# Nanobody design against a HicA family toxin

The target is a HicA family toxin from a type II toxin-antitoxin system of Dehalococcoidia; the sequence used may be a single domain of the protein.

Target sequence: MTDERLIRKFLNDKTHITIDDCDRILASCGYYLKKSSGSHRGYHHKGFQPITIVQSKKTKYVKIPYVNRIIKNLRLEE

Starting nanobody, 113 residues: DVQLQASGGGSVQAGGSLRLSCVASQNIIDFLEMGWYRQVPGSQRERVALISGTLTFRAGSVEGRFTISRDNAKNSIYLQMNNLKPEDSAVYYCRASSDRPYWGQGTQVTVSS

Computed backbone of the complex, before any changes:
Amino acid sequence: MTDERLIRKFLNDKTHITIDDCDRILASCGYYLKKSSGSHRGYHHKGFQPITIVQSKKTKYVKIPYVNRIIKNLRLEE
Amino acid sequence: DVQLQASGGGSVQAGGSLRLSCVASQNIIDFLEMGWYRQVPGSQRERVALISGTLTFRAGSVEGRFTISRDNAKNSIYLQMNNLKPEDSAVYYCRASSDRPYWGQGTQVTVSS
């Protein structure tokens, strides 16, 4: 998936964001995944607030509040 | 204190090309993102292009015509603008974001038919 298509997916198709989508967009912006226990995934970037998302074992999709948190912290709508 | 210096604006006929440059006073790897915005009088600034890490994005209105790029060694980003149209006429601003947004001075682009 191209960079532009991934951003458009976050902005326009929030119900179909996967963990892989989150990993890709955050890694592209300089975040790294820090190992977390349980269903929580923590992403870190020096000098910026960490971003945490929750992954359920029952769906591959990330819930919209977490998607919006990523959008806000990456300033994709600014 | 962050300083951004935009340059490369000018007047061209429709179909022409321009390349904008923005030089930052610090290492641009320390920004979360940088980008280009444009504004016509009486309107809000609109995002034209964005670069963050390896991620790039362009507004739909400039897709296929504009390309954003970055040179970390020169602390610069660029906007290559091809096939310019009169509706691309605006003041273009460089923006960088880290703890807060920083804006450069604008550079005027004028495209005549």
């Amino acid at each position: 998936m191209t960079d532009e298509r991934l951003i458009r997916k976050f902005l326009n198709d929030k119900t179909h964001i996967t963990i892989d989508d989150c990993d890709r967009i955050l890694a592209s912006c300089g975040y790294y995944l820090k190992k977390s226990s349980g269903s929580h995934r923590g992403y870190h970037h020096k000098g910026f607030q960490p971003i945490t998302i929750v992954q359920s074992k029952k769906t591959k999709y990330v819930k919209i509040p977490y998607v919006n948190r990523i959008i806000k912290n990456l300033r994709l709508e600014e | 204190d962050v300083q951004l210096q935009a340059s490369g604006g000018g007047s061209v006929q429709a179909g022409g090309s321009l390349r904008l440059s923005c030089v930052a006073s610090q290492n641009i790897i320390d920004f979360l993102e940088m980008g280009w915005y444009r504004q016509v009088p009486g309107s809000q600034r609109e995002r034209v292009a964005l670069i963050s890490g390896t991620l790039t994005f362009r507004a739909g209105s400039v897709e296929g015509r504009f390309t954003i790029s970055r040179d970390n060694a020169k602390n610069s980003i660029y906007l290559q603008m091809n096939n310019l149209k009169p509706e691309d006429s605006a003041v273009y601003y460089c923006r960088a974001s880290s703890d807060r947004p920083y804006w450069g001075q604008g550079t005027q682009v004028t495209v005549s038919s």

The site has two sides. The nanobody's CDR2 meets the target's N-terminal stretch, including Glu4, Ile7 and Arg8, and the helix carrying Ser28. CDR1, CDR3 and part of the framework meet the target's Phe48 and its tail, Leu74 to Glu78.

Nothing here has been made or assayed: all structures and binding effects are computed. Numbering runs sequentially along each chain, without an antibody scheme. Mutations are always in the binder, and each step is compared with the working design, the best so far.

## 1. Leu32Thr, Ser52Tyr and Phe57Met

Leu32 in CDR1 rests against the target's Phe48 and Leu74. In CDR2, Ser52 grazes target Ser28 and Cys29, while Phe57 lies against target Glu4, Ile7 and Arg8. Predicted affinity is lower with the three mutations. The variant has no reliable pose, and the loss cannot be assigned to any one of them.

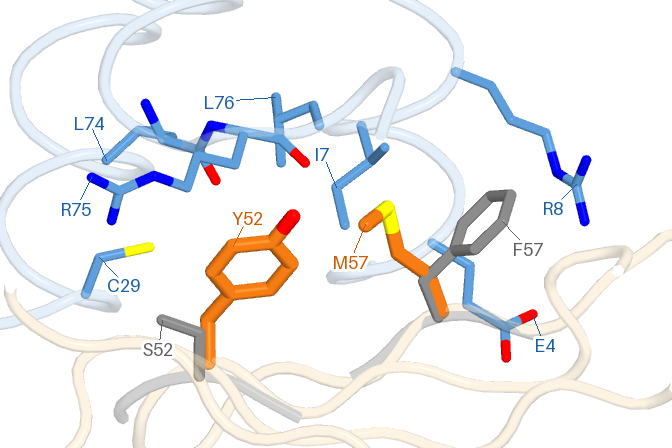
Phe57Met and Ser52Tyr are overlaid on the earlier pose near target Ile7, Arg8 and Cys29, with old side chains gray, new ones orange and target residues blue. The close-ups each come from a single predicted structure, whose polar contacts are dashed; the text counts only contacts that most of the models share.

## 2. Phe57Asp

A small carboxylate replaces the ring that covers the target's Glu4, Ile7 and Arg8. This is predicted to be damaging, and the starting sequence remains the working design. No dependable pose emerges; losing nonpolar contact with Ile7 may be costly in this background.

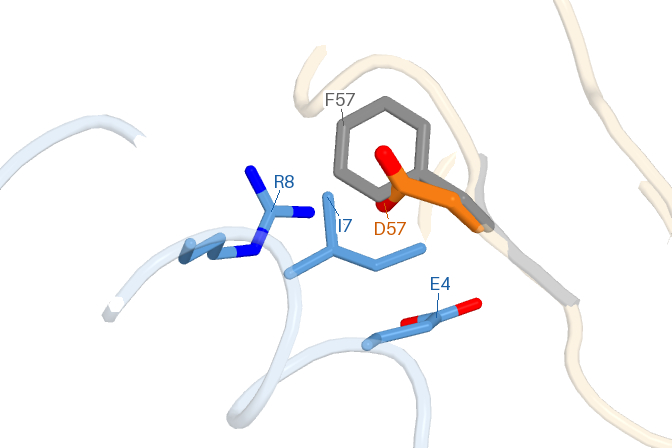
Phe57Asp is overlaid on the earlier pose beside target Glu4, Ile7 and Arg8.

## 3. Glu33Asn, Gly53Glu and Phe57Asp

The same substitution now comes with two others. Glu33 in CDR1 only brushes the target's Leu74 and Arg75, and Gly53 in CDR2 hardly reaches target Ser28. Predicted affinity is much higher, and this becomes the working design.

Asn33 hydrogen-bonds to the backbone of target Leu74. Glu53 sits against target Ser28 and bonds to it through the backbone, while Asp57 touches target Ile7 and forms a salt bridge with Arg8. Nearby, binder Leu50 and Ser52 gain contacts, though a few hydrogen bonds elsewhere disappear. Since Asp57 alone was unfavorable, the gain appears to need at least one of its companions.

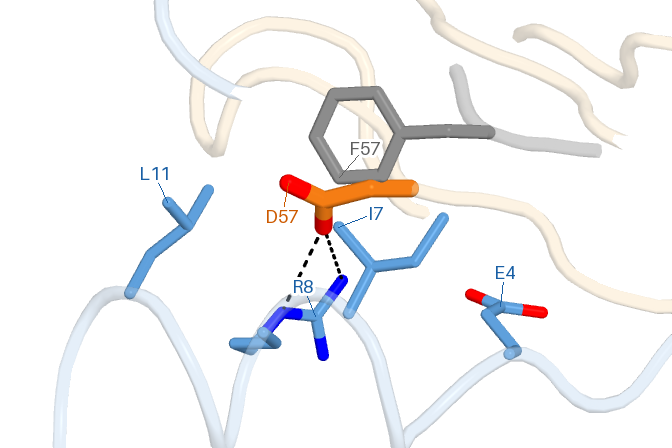
Phe57Asp is shown with target Glu4, Ile7, Arg8 and Leu11.

## 4. Leu50Gln

Leu50 in CDR2 spans the two sides of the site, touching the target's Ile7 and Leu76. Glutamine here is predicted to be strongly damaging. It hydrogen-bonds to the backbone of Leu76 but gives up the packing, suggesting that a polar bond is a poor exchange for covering nonpolar side chains.

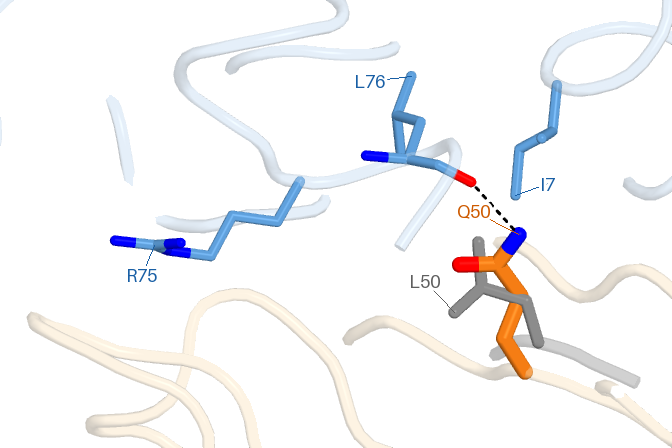
Leu50Gln is shown with target Ile7, Arg75 and Leu76.

## 5. Asp30Trp and Ser98Thr

Asp30 in CDR1 makes only glancing contact with the target's Phe48, and Ser98 in CDR3 has a backbone hydrogen bond with target Arg75. The pair is predicted to be tolerated, with no clear gain, and is not carried forward. Thr98 keeps the bond, and Trp30 merely skims target His45 and Phe48, so the large ring seems to find little to do.

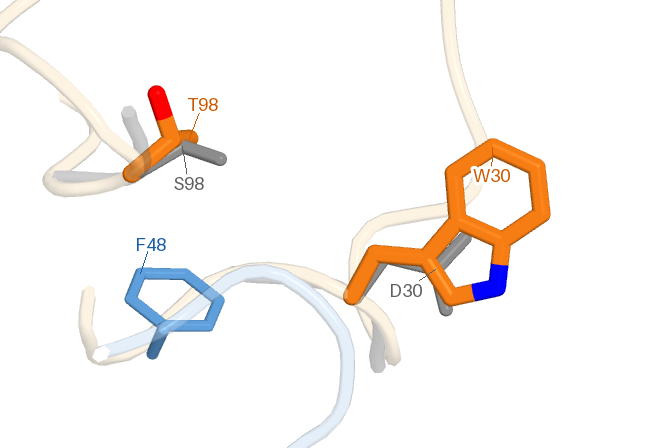
Ser98Thr and Asp30Trp are shown with target Phe48.

## 6. Leu50Phe, Leu55Asn and Asp57Asn

All three positions touch the target's Ile7. Leu50 also contacts target Leu76, Leu55 nestles among target Asp3, Leu6, Ile25 and Ser28, and Asp57 pairs with target Arg8. Predicted affinity falls sharply, and no reliable pose is found. Added bulk, lost hydrophobicity and lost charge could each contribute.

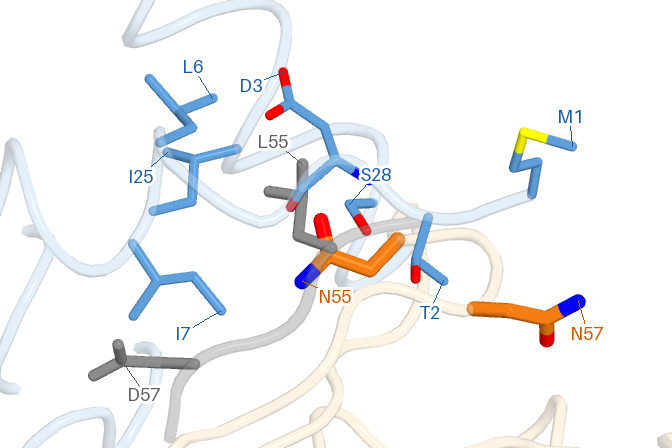
Leu55Asn and Asp57Asn are overlaid on the earlier pose near target Leu6, Ile7, Ile25 and Ser28.

## 7. Leu55Asn

This step changes only the leucine lodged among the target's Asp3, Leu6, Ile7, Ile25 and Ser28. The mutation is predicted to be severely damaging by itself, again without a credible pose. An amide would probably shed its water here without finding enough polar partners. That could suffice to explain step 6, though it does not clear the other two mutations.

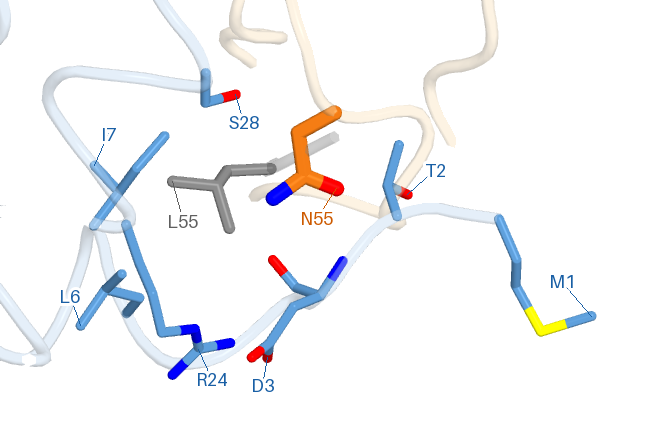
Leu55Asn is overlaid on the earlier pose near target Asp3, Leu6, Ile7 and Ser28.

## 8. Leu32Trp and Ser52Leu

Leu32 contacts the target's Phe48, Leu74 and Arg75, while Ser52 lies against target Ser28 and hydrogen-bonds to it. With both enlarged, predicted affinity is far lower.

Trp32 spreads onto target Cys29, Tyr31 and Asn73, and Leu52 reaches target Ile7 and Cys29. However, the Ser52 hydrogen bond is gone, and binder Arg95 comes close to the like-charged target Arg75. The extra bulk may push the loops out of their preferred fit.

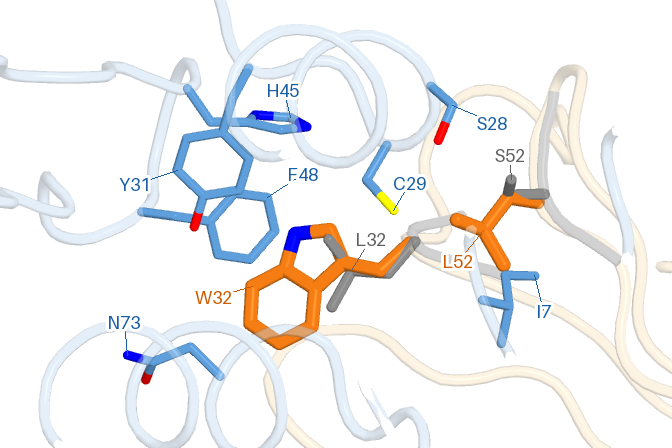
Leu32Trp and Ser52Leu are shown with target Ile7, Ser28, Cys29, Tyr31 and Phe48.

## 9. Leu32Val, Leu50Trp and Ser52Thr

Leu32 shrinks beside the target's Phe48 and Leu74, Leu50 grows between target Ile7 and Leu76, and Ser52 gains a methyl group beside target Ser28. The combination is predicted to be highly damaging. Its pose is uncertain; crowding by the tryptophan is plausible, but no variant isolates it.

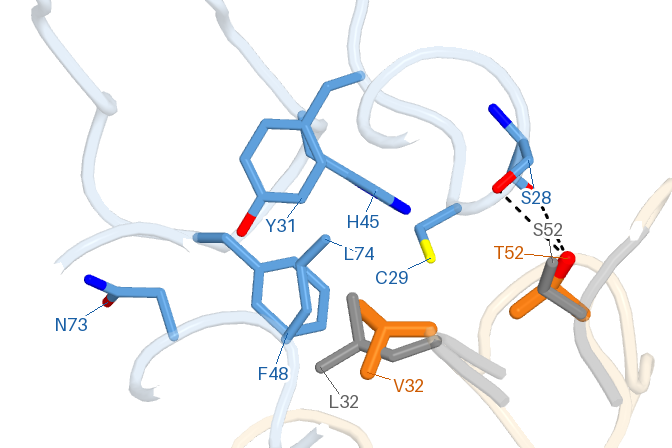
Leu32Val and Ser52Thr are shown with target Ser28, Cys29, Phe48 and Leu74.

## 10. Thr56Ile and Ser97Ala

Thr56 in CDR2 touches the target's Thr2 and shares a backbone hydrogen bond with Asp3. Ser97 in CDR3 leans on target Arg75. Removing both hydroxyls lowers predicted affinity.

Ala97 keeps its contact, but Ile56 only skirts target Asp3, Glu4 and Arg5, and the backbone bond is lost. A larger nonpolar residue may suit this polar edge poorly, although the two effects are not separated.

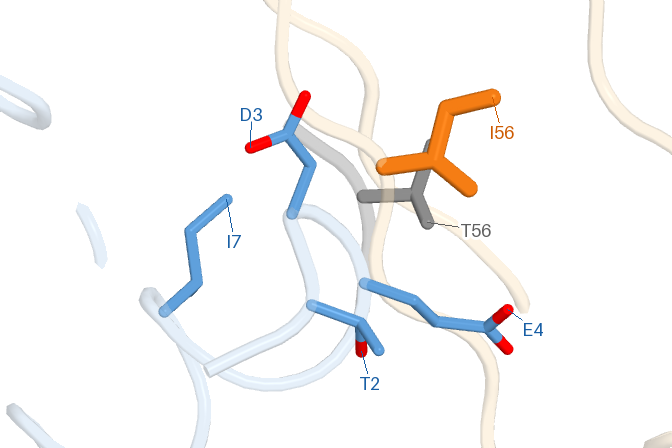
Thr56Ile is shown with target Thr2, Asp3, Glu4 and Ile7.

## 11. Thr54Asn and Arg95His

Thr54 in CDR2 hydrogen-bonds to the target's Ser28 and the backbone of Asp3. Arg95 in CDR3 forms a salt bridge with target Glu78. A large drop in affinity is predicted, and the complex has no convincing pose. Histidine is shorter and mostly uncharged, so it probably cannot keep the bridge, but either mutation could be responsible.

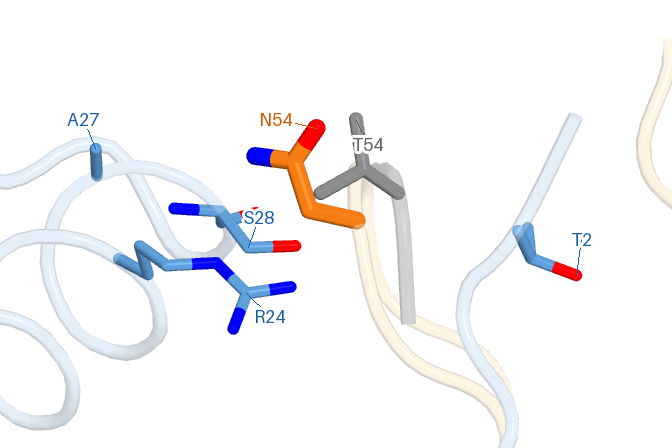
Thr54Asn is overlaid on the earlier pose near target Thr2, Arg24, Ala27 and Ser28.

## 12. Ile29Ser and Pro101Asp

Neither Ile29 in CDR1 nor Pro101 in CDR3 has a lasting contact with the target. The pair is predicted to be advantageous, and both mutations enter the working design.

Asp101 forms a salt bridge with target Arg75, while Ser29 stays out of contact. The tail also resettles: binder Arg47 gains target Glu77 and Glu78, binder Tyr37 releases Glu78, and binder Leu50 leaves Leu76. The new charge pair is the likeliest benefit, though Ser29 could help indirectly.

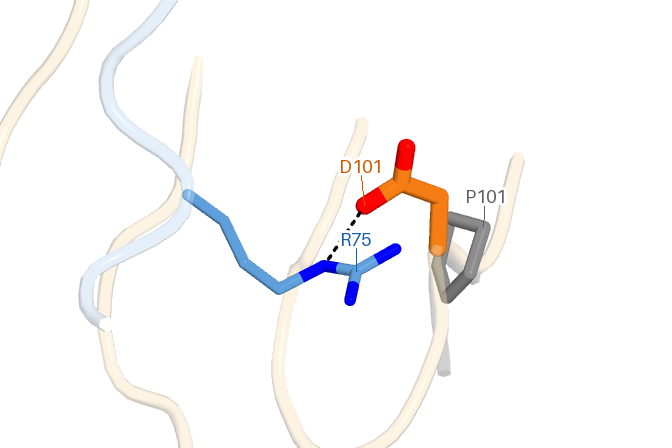
Pro101Asp is shown with target Arg75.

## 13. Glu53Arg and Arg95Phe

Glu53 shares a backbone hydrogen bond with the target's Ser28, and Arg95 now just grazes target Arg75. Predicted affinity is much lower, with no trustworthy pose. Reversing the charge at position 53 may be unfavorable against a target rich in lysine and arginine, but the modest original contacts do not explain so large a loss.

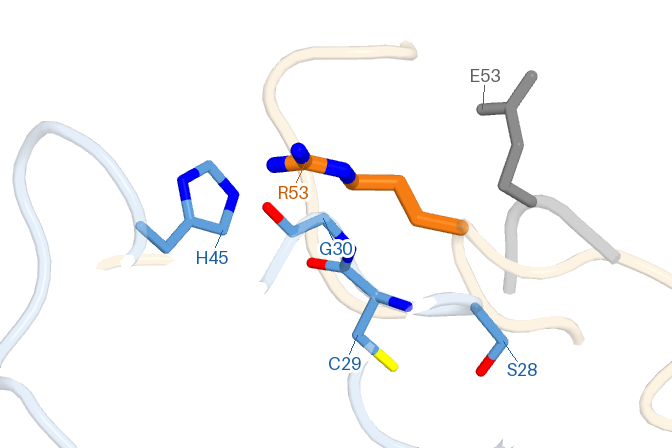
Glu53Arg is overlaid on the earlier pose near target Ser28, Cys29, Gly30 and His45.

## 14. Thr56Lys

In the current working design, Thr56 only lightly touches the target's Asp3, Glu4 and Ile7. Lysine is predicted to be very damaging. It forms no salt bridge with the neighboring acids and brushes target Arg5. Binder Glu63 gains salt bridges, but binder Leu55 loses target Ile7, hinting that the long side chain unseats the loop.

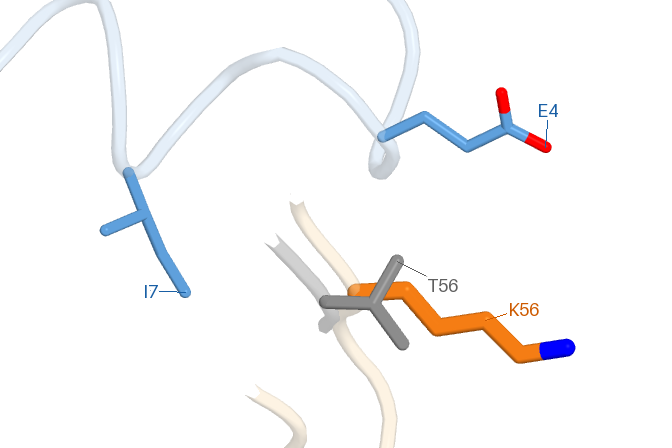
Thr56Lys is shown with target Glu4 and Ile7.

## 15. Leu55Ile

The leucine among the target's Asp3, Leu6, Ile7, Ile25 and Ser28 is exchanged for its isomer. Predicted affinity drops steeply. Ile55 touches the same residues, so the contacts do not account for the result. Branching next to the backbone may fit the pocket or the loop less well; together with step 7, this suggests that shape matters as well as hydrophobicity.

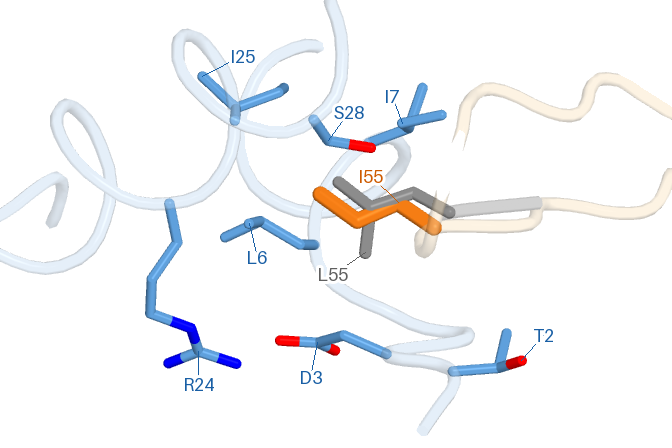
Leu55Ile is shown with target Asp3, Leu6, Ile7, Ile25 and Ser28.

## 16. Thr56Ser

This mutation removes a methyl group from the threonine that skims the target's Asp3, Glu4 and Ile7. It is predicted to be advantageous and joins the working design.

Ser56 hydrogen-bonds to target Thr2, and both it and binder Thr54 make backbone bonds with target Asp3. Binder Ile51 also settles against Thr2. A small polar residue seems to let CDR2 approach the target's N-terminus closely, consistent with the losses seen for lysine and the isoleucine-containing variant.

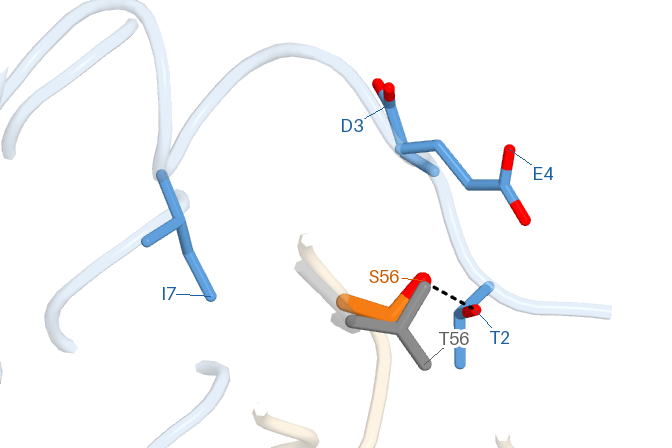
Thr56Ser is shown with target Thr2, Asp3, Glu4 and Ile7.

## 17. Leu32Phe, Asn33Gln and Glu53Asp

Leu32 rests on the target's Phe48, Leu74 and Arg75, Asn33 bonds to the backbone of the latter two, and Glu53 holds target Ser28. These chemically conservative mutations are together predicted to be strongly damaging. No pose is dependable. Altered side-chain reach may upset closely fitted contacts, but the cause is unresolved.

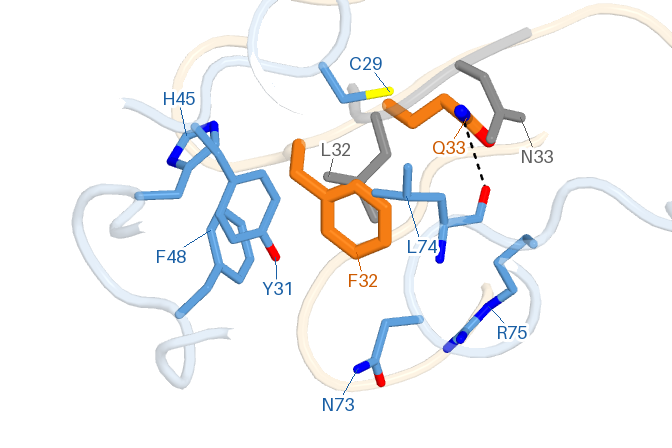
Leu32Phe and Asn33Gln are shown with target Tyr31, Phe48, Leu74 and Arg75.

## The resulting design

The best design comes from step 16 and carries Ile29Ser, Glu33Asn, Gly53Glu, Thr56Ser, Phe57Asp and Pro101Asp. Its predicted affinity is far higher than that of the starting nanobody, and its interface is modelled with confidence.

Final sequence: DVQLQASGGGSVQAGGSLRLSCVASQNISDFLNMGWYRQVPGSQRERVALISETLSDRAGSVEGRFTISRDNAKNSIYLQMNNLKPEDSAVYYCRASSDRDYWGQGTQVTVSS

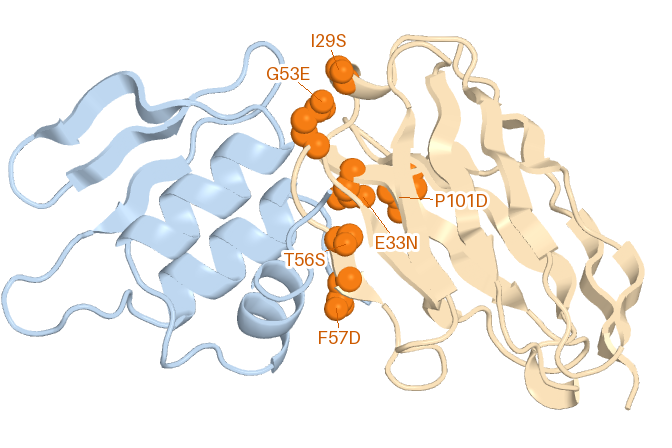
The final complex shows the target in pale blue and the binder in pale orange, with side chains that differ from the start as orange spheres.

## What this target wants from a binder

The predictions favor a closely fitted CDR2, and single mutations give the clearest evidence. Binder Leu55 fills the patch formed by target Leu6, Ile7 and Ile25, where neither asparagine nor isoleucine substitutes. Leu50 supplies nonpolar cover for target Ile7, and the small Ser56 bonds to target Thr2 and Asp3.

Evidence for the other positions comes from combinations. The favored design holds target Ser28 with Ser52 and Glu53, covers target Phe48 and Leu74 with Leu32, and bonds to the tail's backbone through Asn33 and framework Arg47. Its charges complement the target's: Asp57 and Glu63 meet Arg8, Asp101 meets Arg75, and Arg58 meets Glu4. Asp57 is favored only in the company of Asn33 and Glu53.

The predictions argue against polar amides at positions 50 and 55 and larger residues at 56. They also urge caution with added bulk at 32, 50 and 52, where every variant containing it is predicted to bind less well.